Nanobody designs against a MazG-like domain

Target, NTP pyrophosphohydrolase MazG-like domain-containing protein: MDIQEYQEWISAFYKDRGWYSLSPFIRVNFLSEETGEVARAIRSIEIGRDRPDEEKQNSKEQLQNLTEELGDVLDNIFILADKYNIHLEDILTANKKKLLDRFHP

Starting nanobody: AVQLQASGGGFVQPGGSLRLSCAASGFKKVPHAMGWFRQAPGKEREFVSAISRIVGFKYYADSVKGRFTISRDNSKNTVYLQMNSLRAEDTATYYCAAGQHHGSILGLEDAYWGQGTQVTVSS

Computed backbone of the complex, before any changes:
């Protein structure tokens, strides 16, 4: 599955569940929440469990959890981009060009 | 087993106050958001309020803004709903709900549901 196919799939999935219509302001709030969950997942891997109210996880579970939280971040970015008619491939292409122009002799 | 235990309902006169609480247990992963829905007889369940886990963003239905306040004690996996200036139209069964995904603000079909607690506002 390429990145454009996934953006189309996740947008349709959100539309089918009634999630797509949430305002961009609420969607940005969720992006912030998922970024915080990524931070917690990394903290668990690098420092160990820091909350007594959660079960301890082995290394495999920690990596699976980080993978899930990174996916949640990406999903919110994909939905925001789709709501403004921005294709993820165009974002990546533009960003690569920006970096090469600024830091490539 | 996942459990959401709601309590704090009761009978109150218009203008009165109640505080609901909901304790979550049995979740393998702490819910990303928790909150409240309500259902009056003959009506569909409707969203009341929710609070997010990380930043603590608070969401309210328009009908309760300014009167209800949601809060969370993360150390106890417990959320509270302070209901002030209660009106007859607030009469409903109040359900605690928890979401494991930030797709929506506690979507009806995707949230875990606790037992309801009855709130009756009557003169």
């Amino acid at each position: 599955m390429d990145i454009q196919e996934y953006q189309e799939w996740i947008s349709a999935f959100y539309k089918d569940r009634g999630w797509y219509s949430l305002s961009p302001f609420i969607r940005v709030n969720f992006l912030s929440e998922e970024t915080g969950e990524v931070a917690r997942a990394i903290r668990s891997i690098e420092i160990g469990r820091d909350r007594p109210d959660e079960e301890k996880q082995n290394s495999k579970e920690q990596l699976q959890n980080l993978t899930e939280e990174l996916g949640d971040v990406l999903d919110n970015i994909f939905i925001l981009a789709d709501k403004y008619n921005i294709h993820l491939e165009d974002i990546l292409t533009a960003n690569k060009k920006k970096l090469l122009d600024r830091f490539h002799p | 087993a996942v459990q959401l235990q709601a309590s704090g309902g009761g009978f109150v006169q218009p203008g009165g106050s109640l505080r609901l609480s909901c304790a979550a247990s049995g979740f393998k992963k702490v819910p990303h958001a928790m909150g409240w829905f309500r259902q009056a007889p003959g009506k569909e369940r409707e969203f009341v309020s929710a609070i997010s886990r990380i930043v603590g963003f608070k969401y309210y239905a328009d009908s309760v803004k300014g009167r209800f306040t949601i809060s969370r004690d993360n150390s106890k996996n417990t959320v509270y709903l302070q209901m002030n200036s209660l009106r007859a139209e607030d009469t409903a069964t109040y359900y605690c709900a928890a979401g494991q995904h930030h797709g929506s603000i506690l979507g009806l079909e995707d949230a875990y549901w606790g037992q309801g607690t009855q709130v009756t506002v009557s003169s």

The target site was mostly helical, with an acidic stretch (E33, E34, E37, E69, D72) flanked by a hydrophobic patch (Y14, W19, L22, I26, F30) and a charged loop (R51 to E55). Numbering is sequential along each chain and follows no antibody scheme. All structures and effects on binding were computed, not measured.

1. For predicted binding, R53L, H102Y and I105F together were very harmful relative to the starting design. No reliable pose emerged. Binder R53 had formed salt bridges with target E37 and E54, which leucine cannot make, though the larger CDR3 rings may also have fitted poorly.

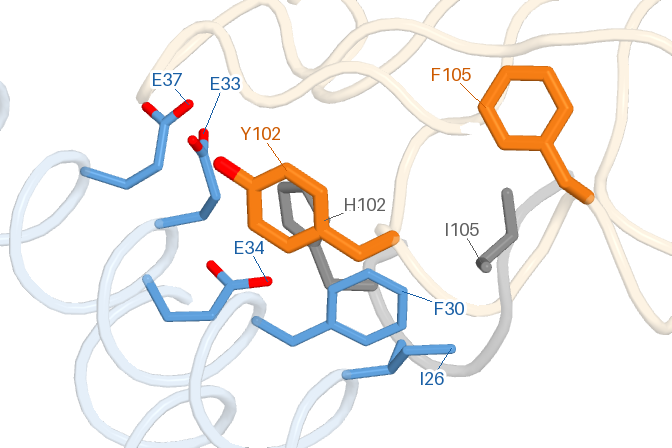
H102Y and I105F overlaid on the earlier pose near target I26, F30 and E34, with old side chains gray, new ones orange and target residues blue. In every panel, a dashed line is a polar contact in that particular model; the text goes by what most predictions agree on, which may be fewer bonds.

2. The modelled grip of the H32K, G103K and S104W variant neither tightened nor loosened appreciably. In CDR1, K32 replaced a hydrogen bond to target E34 with salt bridges to E34, E69 and D72. In CDR3, K103 reached target Y14 and W19, but position 104 lost its contact with W19. Gains and losses may have cancelled.

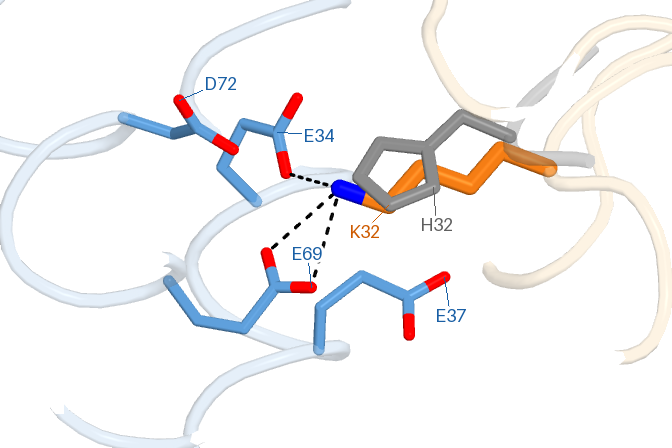
H32K with target E34, E37, E69 and D72.

3. The H32K, I54L and V55L substitutions helped predicted binding, and this design became the current lead. Binder K32 again bridged target E34, E69 and D72, a cluster suited to a flexible cation. The CDR2 leucines kept their backbone hydrogen bonds to target E33 and added packing, L54 against target R40 and L55 against S32. Charge pairing and packing may both have contributed.

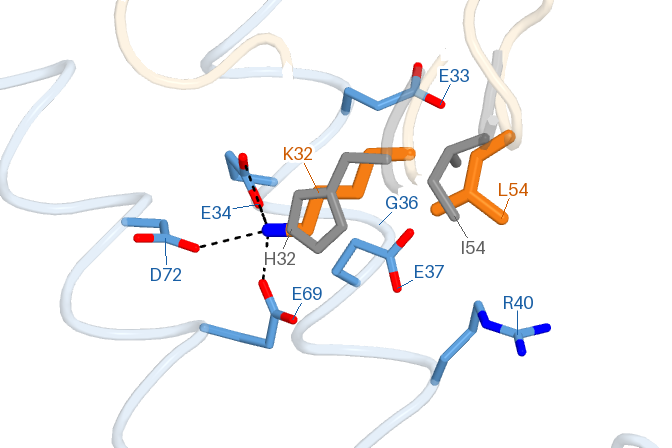
I54L and H32K with target E33, E34, R40, E69 and D72.

4. The binder bearing L54I, S104Y and D110Y was predicted to engage the target less tightly than the current lead. Binder I54 no longer reached target R40, Y104 lay against target W19, and Y110 found no lasting partner. Binder H102 also lost its hydrogen bond to target D72, so the cost may have been spread across loops.

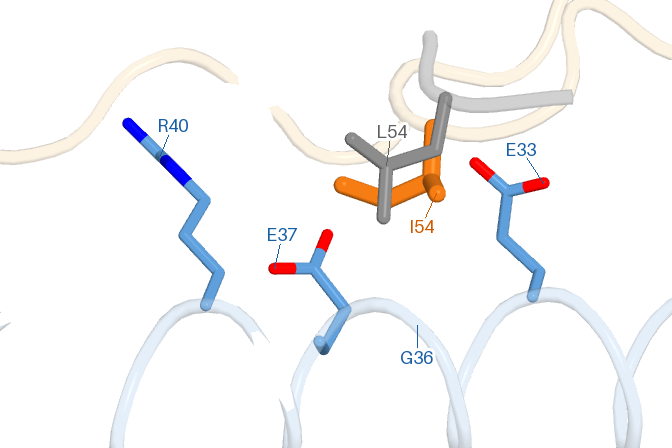
L54I with target E33, G36, E37 and R40.

5. For K29N, F57A and Y59H, the computed verdict was a large loss. The nanobody could not be placed with confidence. Its K29 had bonded to target N65 and E69, while its F57 and Y59 had covered target I26, N29 and S32. Removing a charge and shrinking that aromatic cover plausibly weakened both regions.

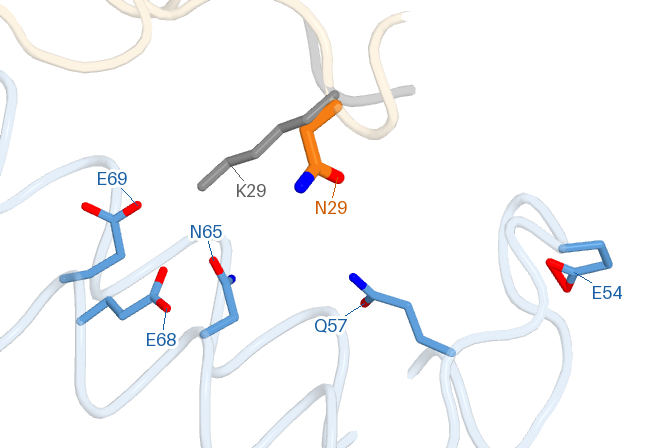
K29N with target N65, E68 and E69.

6. For modelled binding, K29S, L55R and S104V were harmful. Binder R55 gained hydrogen bonds to target S32, but the short serine at position 29 gave up target N65 and E69, and V104 made no stable contact. Packing by binder V30, K32 and L54 also thinned, and the new bonds apparently did not compensate.

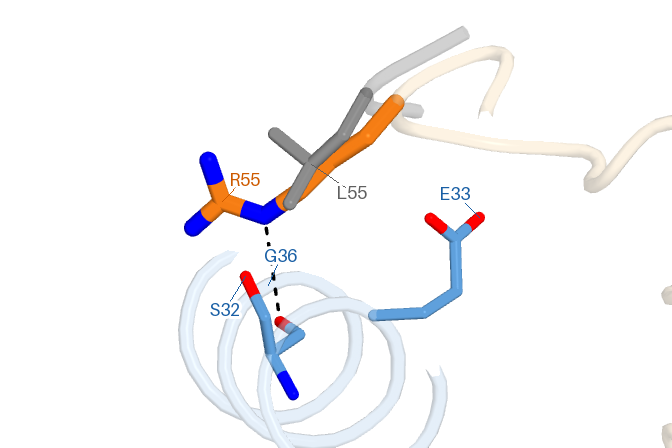
L55R with target S32, E33 and G36.

7. The predicted grip of the K32R, H101L and S104Y variant loosened. Binder R32 kept the lysine's salt bridges, L101 kept the packing against target F30 and E33, and Y104 only grazed target W19. The cost may have lain in neighboring CDR3 residues, where H102 and G103 lost hydrogen bonds to target D72 and R27.

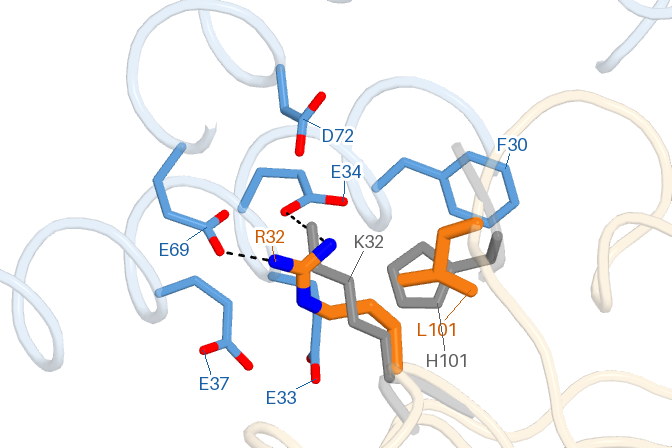
K32R and H101L with target F30, E33, E34, E69 and D72.

8. The S52N, F57Q and H102V substitutions badly hurt predicted binding and left no trustworthy pose. In the current lead, S52 had hydrogen-bonded to target E33, F57 had rested on target N29 and S32, and H102 had bonded to target R27 and D72. Disturbing any of these could have been responsible.

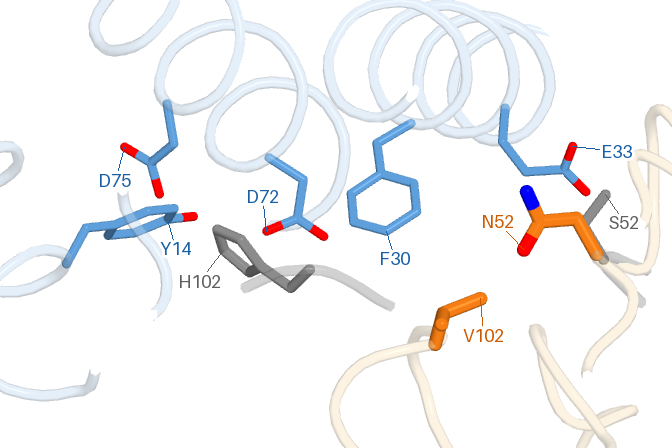
H102V and S52N overlaid on the earlier pose near target F30, E33 and D72.

9. The binder bearing H102L, G103Q and D110Y was predicted to engage the target more tightly, and it became the current lead. Its L102 packed against target F30, E33 and E34. Where glycine had offered only backbone, Q103 hydrogen-bonded to target Y14, R27 and N76 and lay against Y14, W19 and F30. Binder Y110 had no steady partner, so fuller coverage by positions 102 and 103 was the likelier explanation.

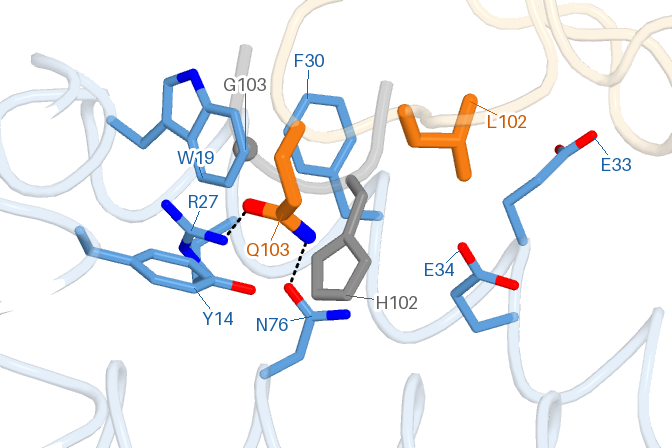
G103Q and H102L with target Y14, W19, R27, F30 and N76.

10. For L55V, F57L and L102V, the computed verdict was a large loss. Binder V55 fell short of target S32, L57 traded target S32 for F30, and V102 lost target E34. Each side chain stayed hydrophobic but shrank, which suggested that reach mattered as well as chemistry.

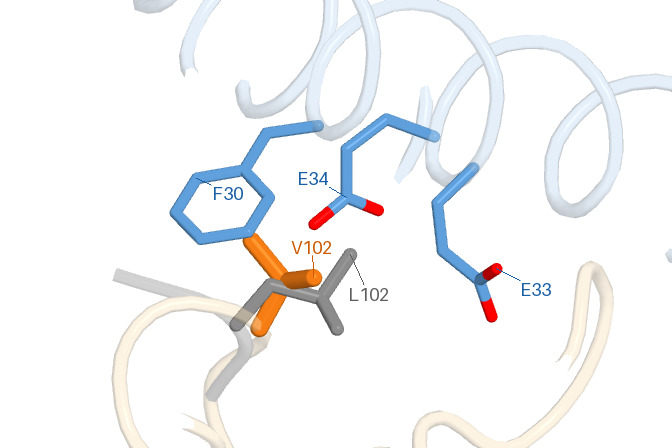
L102V with target F30, E33 and E34.

11. For predicted binding, V30D, L55N and E109G were harmful. Binder D30 lost valine's packing and backbone hydrogen bond with target E54, perhaps because the acidic loop repelled it. Binder N55 kept target E33 but lost S32, and G109 gave up a salt bridge to target R17.

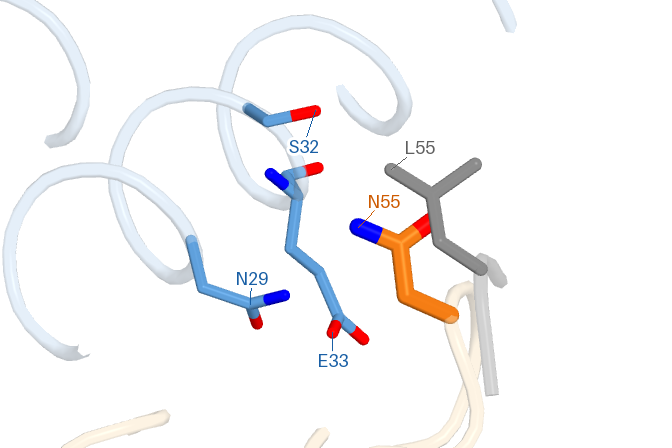
L55N with target N29, S32 and E33.

12. The modelled grip of the K32F, R53Y and L102S variant loosened sharply, with no convincing pose. Neutral rings could not replace the salt bridges from binder K32 and R53 to the target's acids. Serine also offered little of the surface that L102 had laid against target F30. These losses probably compounded.

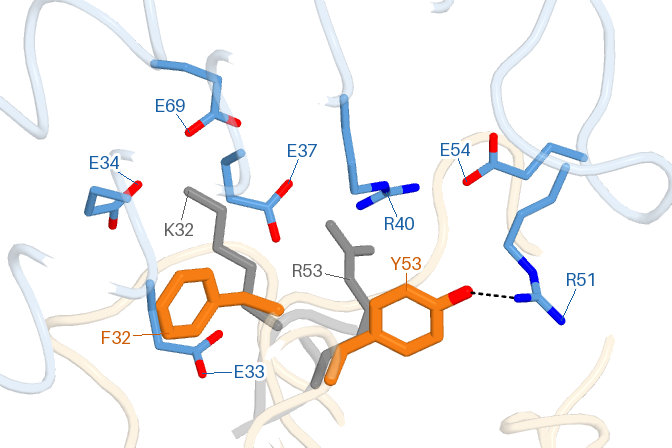
K32F and R53Y with target E34, E37, E54 and E69.

13. The K28N, K29H and F57E substitutions greatly hurt predicted binding. Binder N28 lost a backbone hydrogen bond to target E55, and H29 switched from target N65 to Q57. Binder E57 only brushed target N29, where phenylalanine had packed against N29 and S32. A carboxylate was probably a poor replacement so near the acidic stretch.

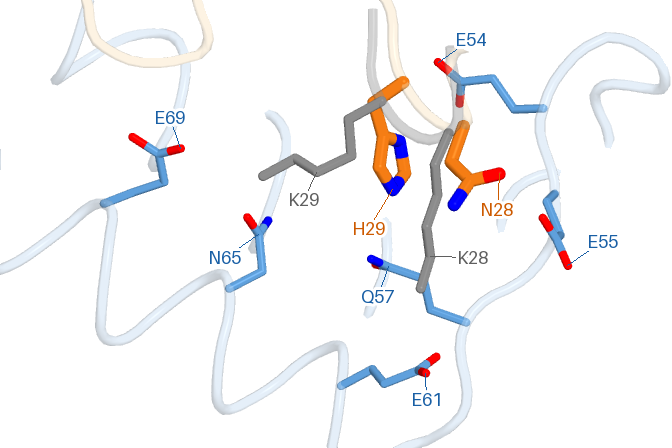
K29H and K28N with target E55, Q57 and N65.

14. The binder bearing L54V, L55F and Y59H was expected to engage the target less tightly than the current lead. Its V54 and F55 retained the leucines' partners, but H59 lost the tyrosine's packing against target I26. That loss may have mattered, along with binder F57 leaving target S32.

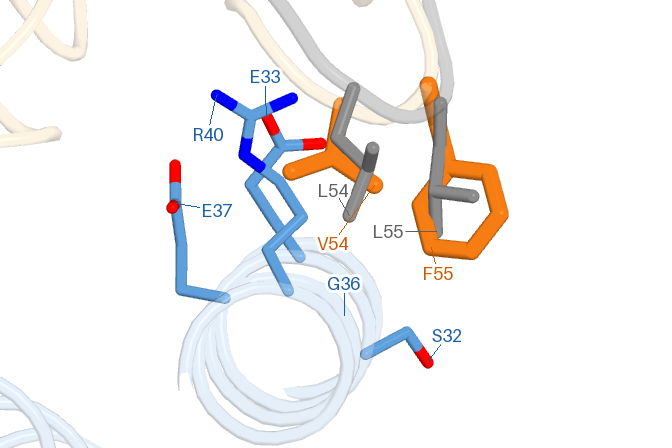
L54V and L55F with target S32, E33, G36 and E37.

15. For S52T, S104V and L106F, the computed verdict was a gain, making this the current lead. Binder T52 kept the hydrogen bond to target E33, and V104 stayed on target W19. Binder F106 packed against target L22 and I26, which leucine had only skimmed. Better hydrophobic coverage plausibly outweighed the loss of hydrogen bonds from binder Q103 to target Y14 and N76.

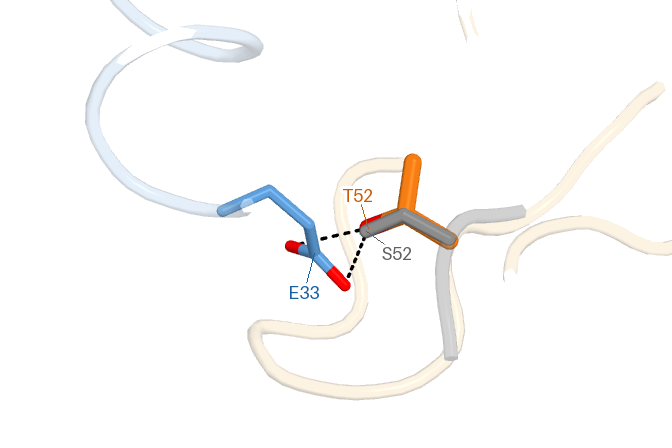
S52T with target E33.

16. For predicted binding, K29D, A33L and G99A were essentially inconsequential, and they were not kept. Binder D29 lost target N65 and E69 but formed a salt bridge with R40, despite the like charge of target E54 nearby. The new partner may have offset the charge reversal. Binder L33 and A99 made no lasting contact.

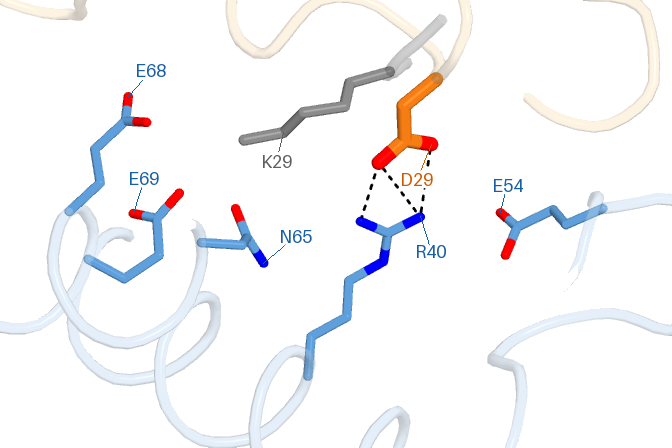
K29D with target R40, E54, N65 and E69.

17. The predicted grip of the V30K, F57N and Q103L variant loosened greatly. Binder K30 paired with target D53 but lost E54 and approached the positive R51. Binder N57 exchanged packing on target N29 for a hydrogen bond to E33. Binder L103 stayed on target Y14 and W19 but lost F30 and the bond to R27. All three loops may have shared the cost.

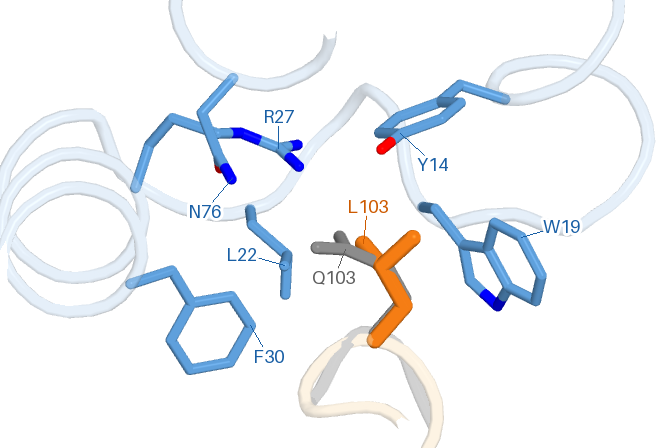
Q103L with target Y14, W19, R27 and F30.

18. The F27N, V30R and T52N substitutions hurt modelled binding. Binder position 27 remained peripheral, while R30 kept the backbone bond to target E54 but brought a like charge near R51. Binder N52 lost the hydrogen bond to target E33. Either the repulsion or the missing bond could have contributed.

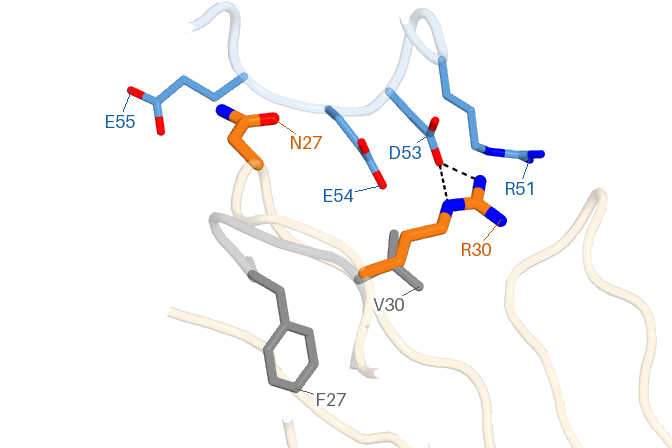
V30R and F27N with target R51, D53, E54 and E55.

19. The binder bearing G99A, I105L and E109D was predicted to engage the target about as tightly as the current lead, which was retained. Binder A99 had no regular contact, and L105 packed against target F30 as isoleucine had. The shorter D109 lost the salt bridge to target R17, suggesting that this pair contributed little.

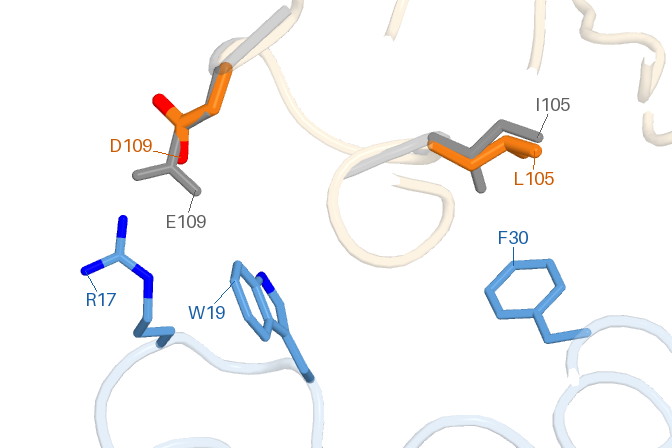
I105L and E109D with target R17, W19 and F30.

The best overall was design 15: AVQLQASGGGFVQPGGSLRLSCAASGFKKVPKAMGWFRQAPGKEREFVSAITRLLGFKYYADSVKGRFTISRDNSKNTVYLQMNSLRAEDTATYYCAAGQHLQVIFGLEYAYWGQGTQVTVSS

It carried H32K, S52T, I54L, V55L, H102L, G103Q, S104V, L106F and D110Y. Its predicted binding was far better than that of the starting nanobody, with moderate confidence in the modelled interface.

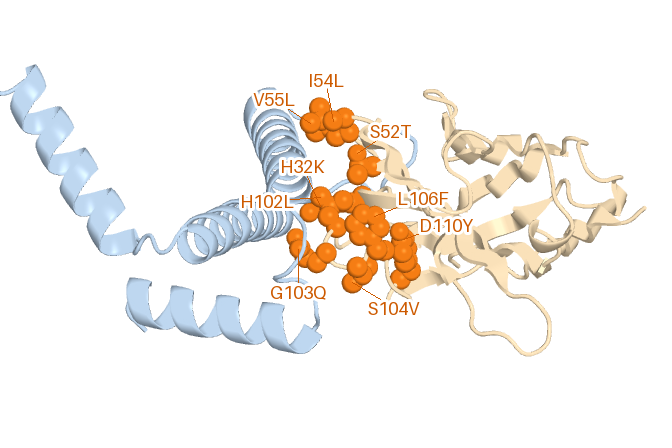
The final complex, with the target pale blue, the binder pale orange and the substituted side chains as orange spheres.

Because substitutions came in groups, preferences at single positions are inferences. Against the target's acids, the predictions favored lysine at binder position 32 and arginine at 53. Around target E33, they favored a small hydroxyl side chain at 52, backbone hydrogen bonds from 53 to 55, and leucines at 54 and 55, with the aromatic F57 and Y59 alongside. Over the hydrophobic patch, they favored nonpolar CDR3 residues (L102, V104, I105, F106) around Q103, which could both pack and hydrogen-bond.

The predictions argued most strongly against replacing binder F57 or R53, or shrinking position 102 to valine or serine, since every such design suffered a large loss. Designs with a charge at binder position 30, asparagine at 52 or histidine at 59 also fell behind.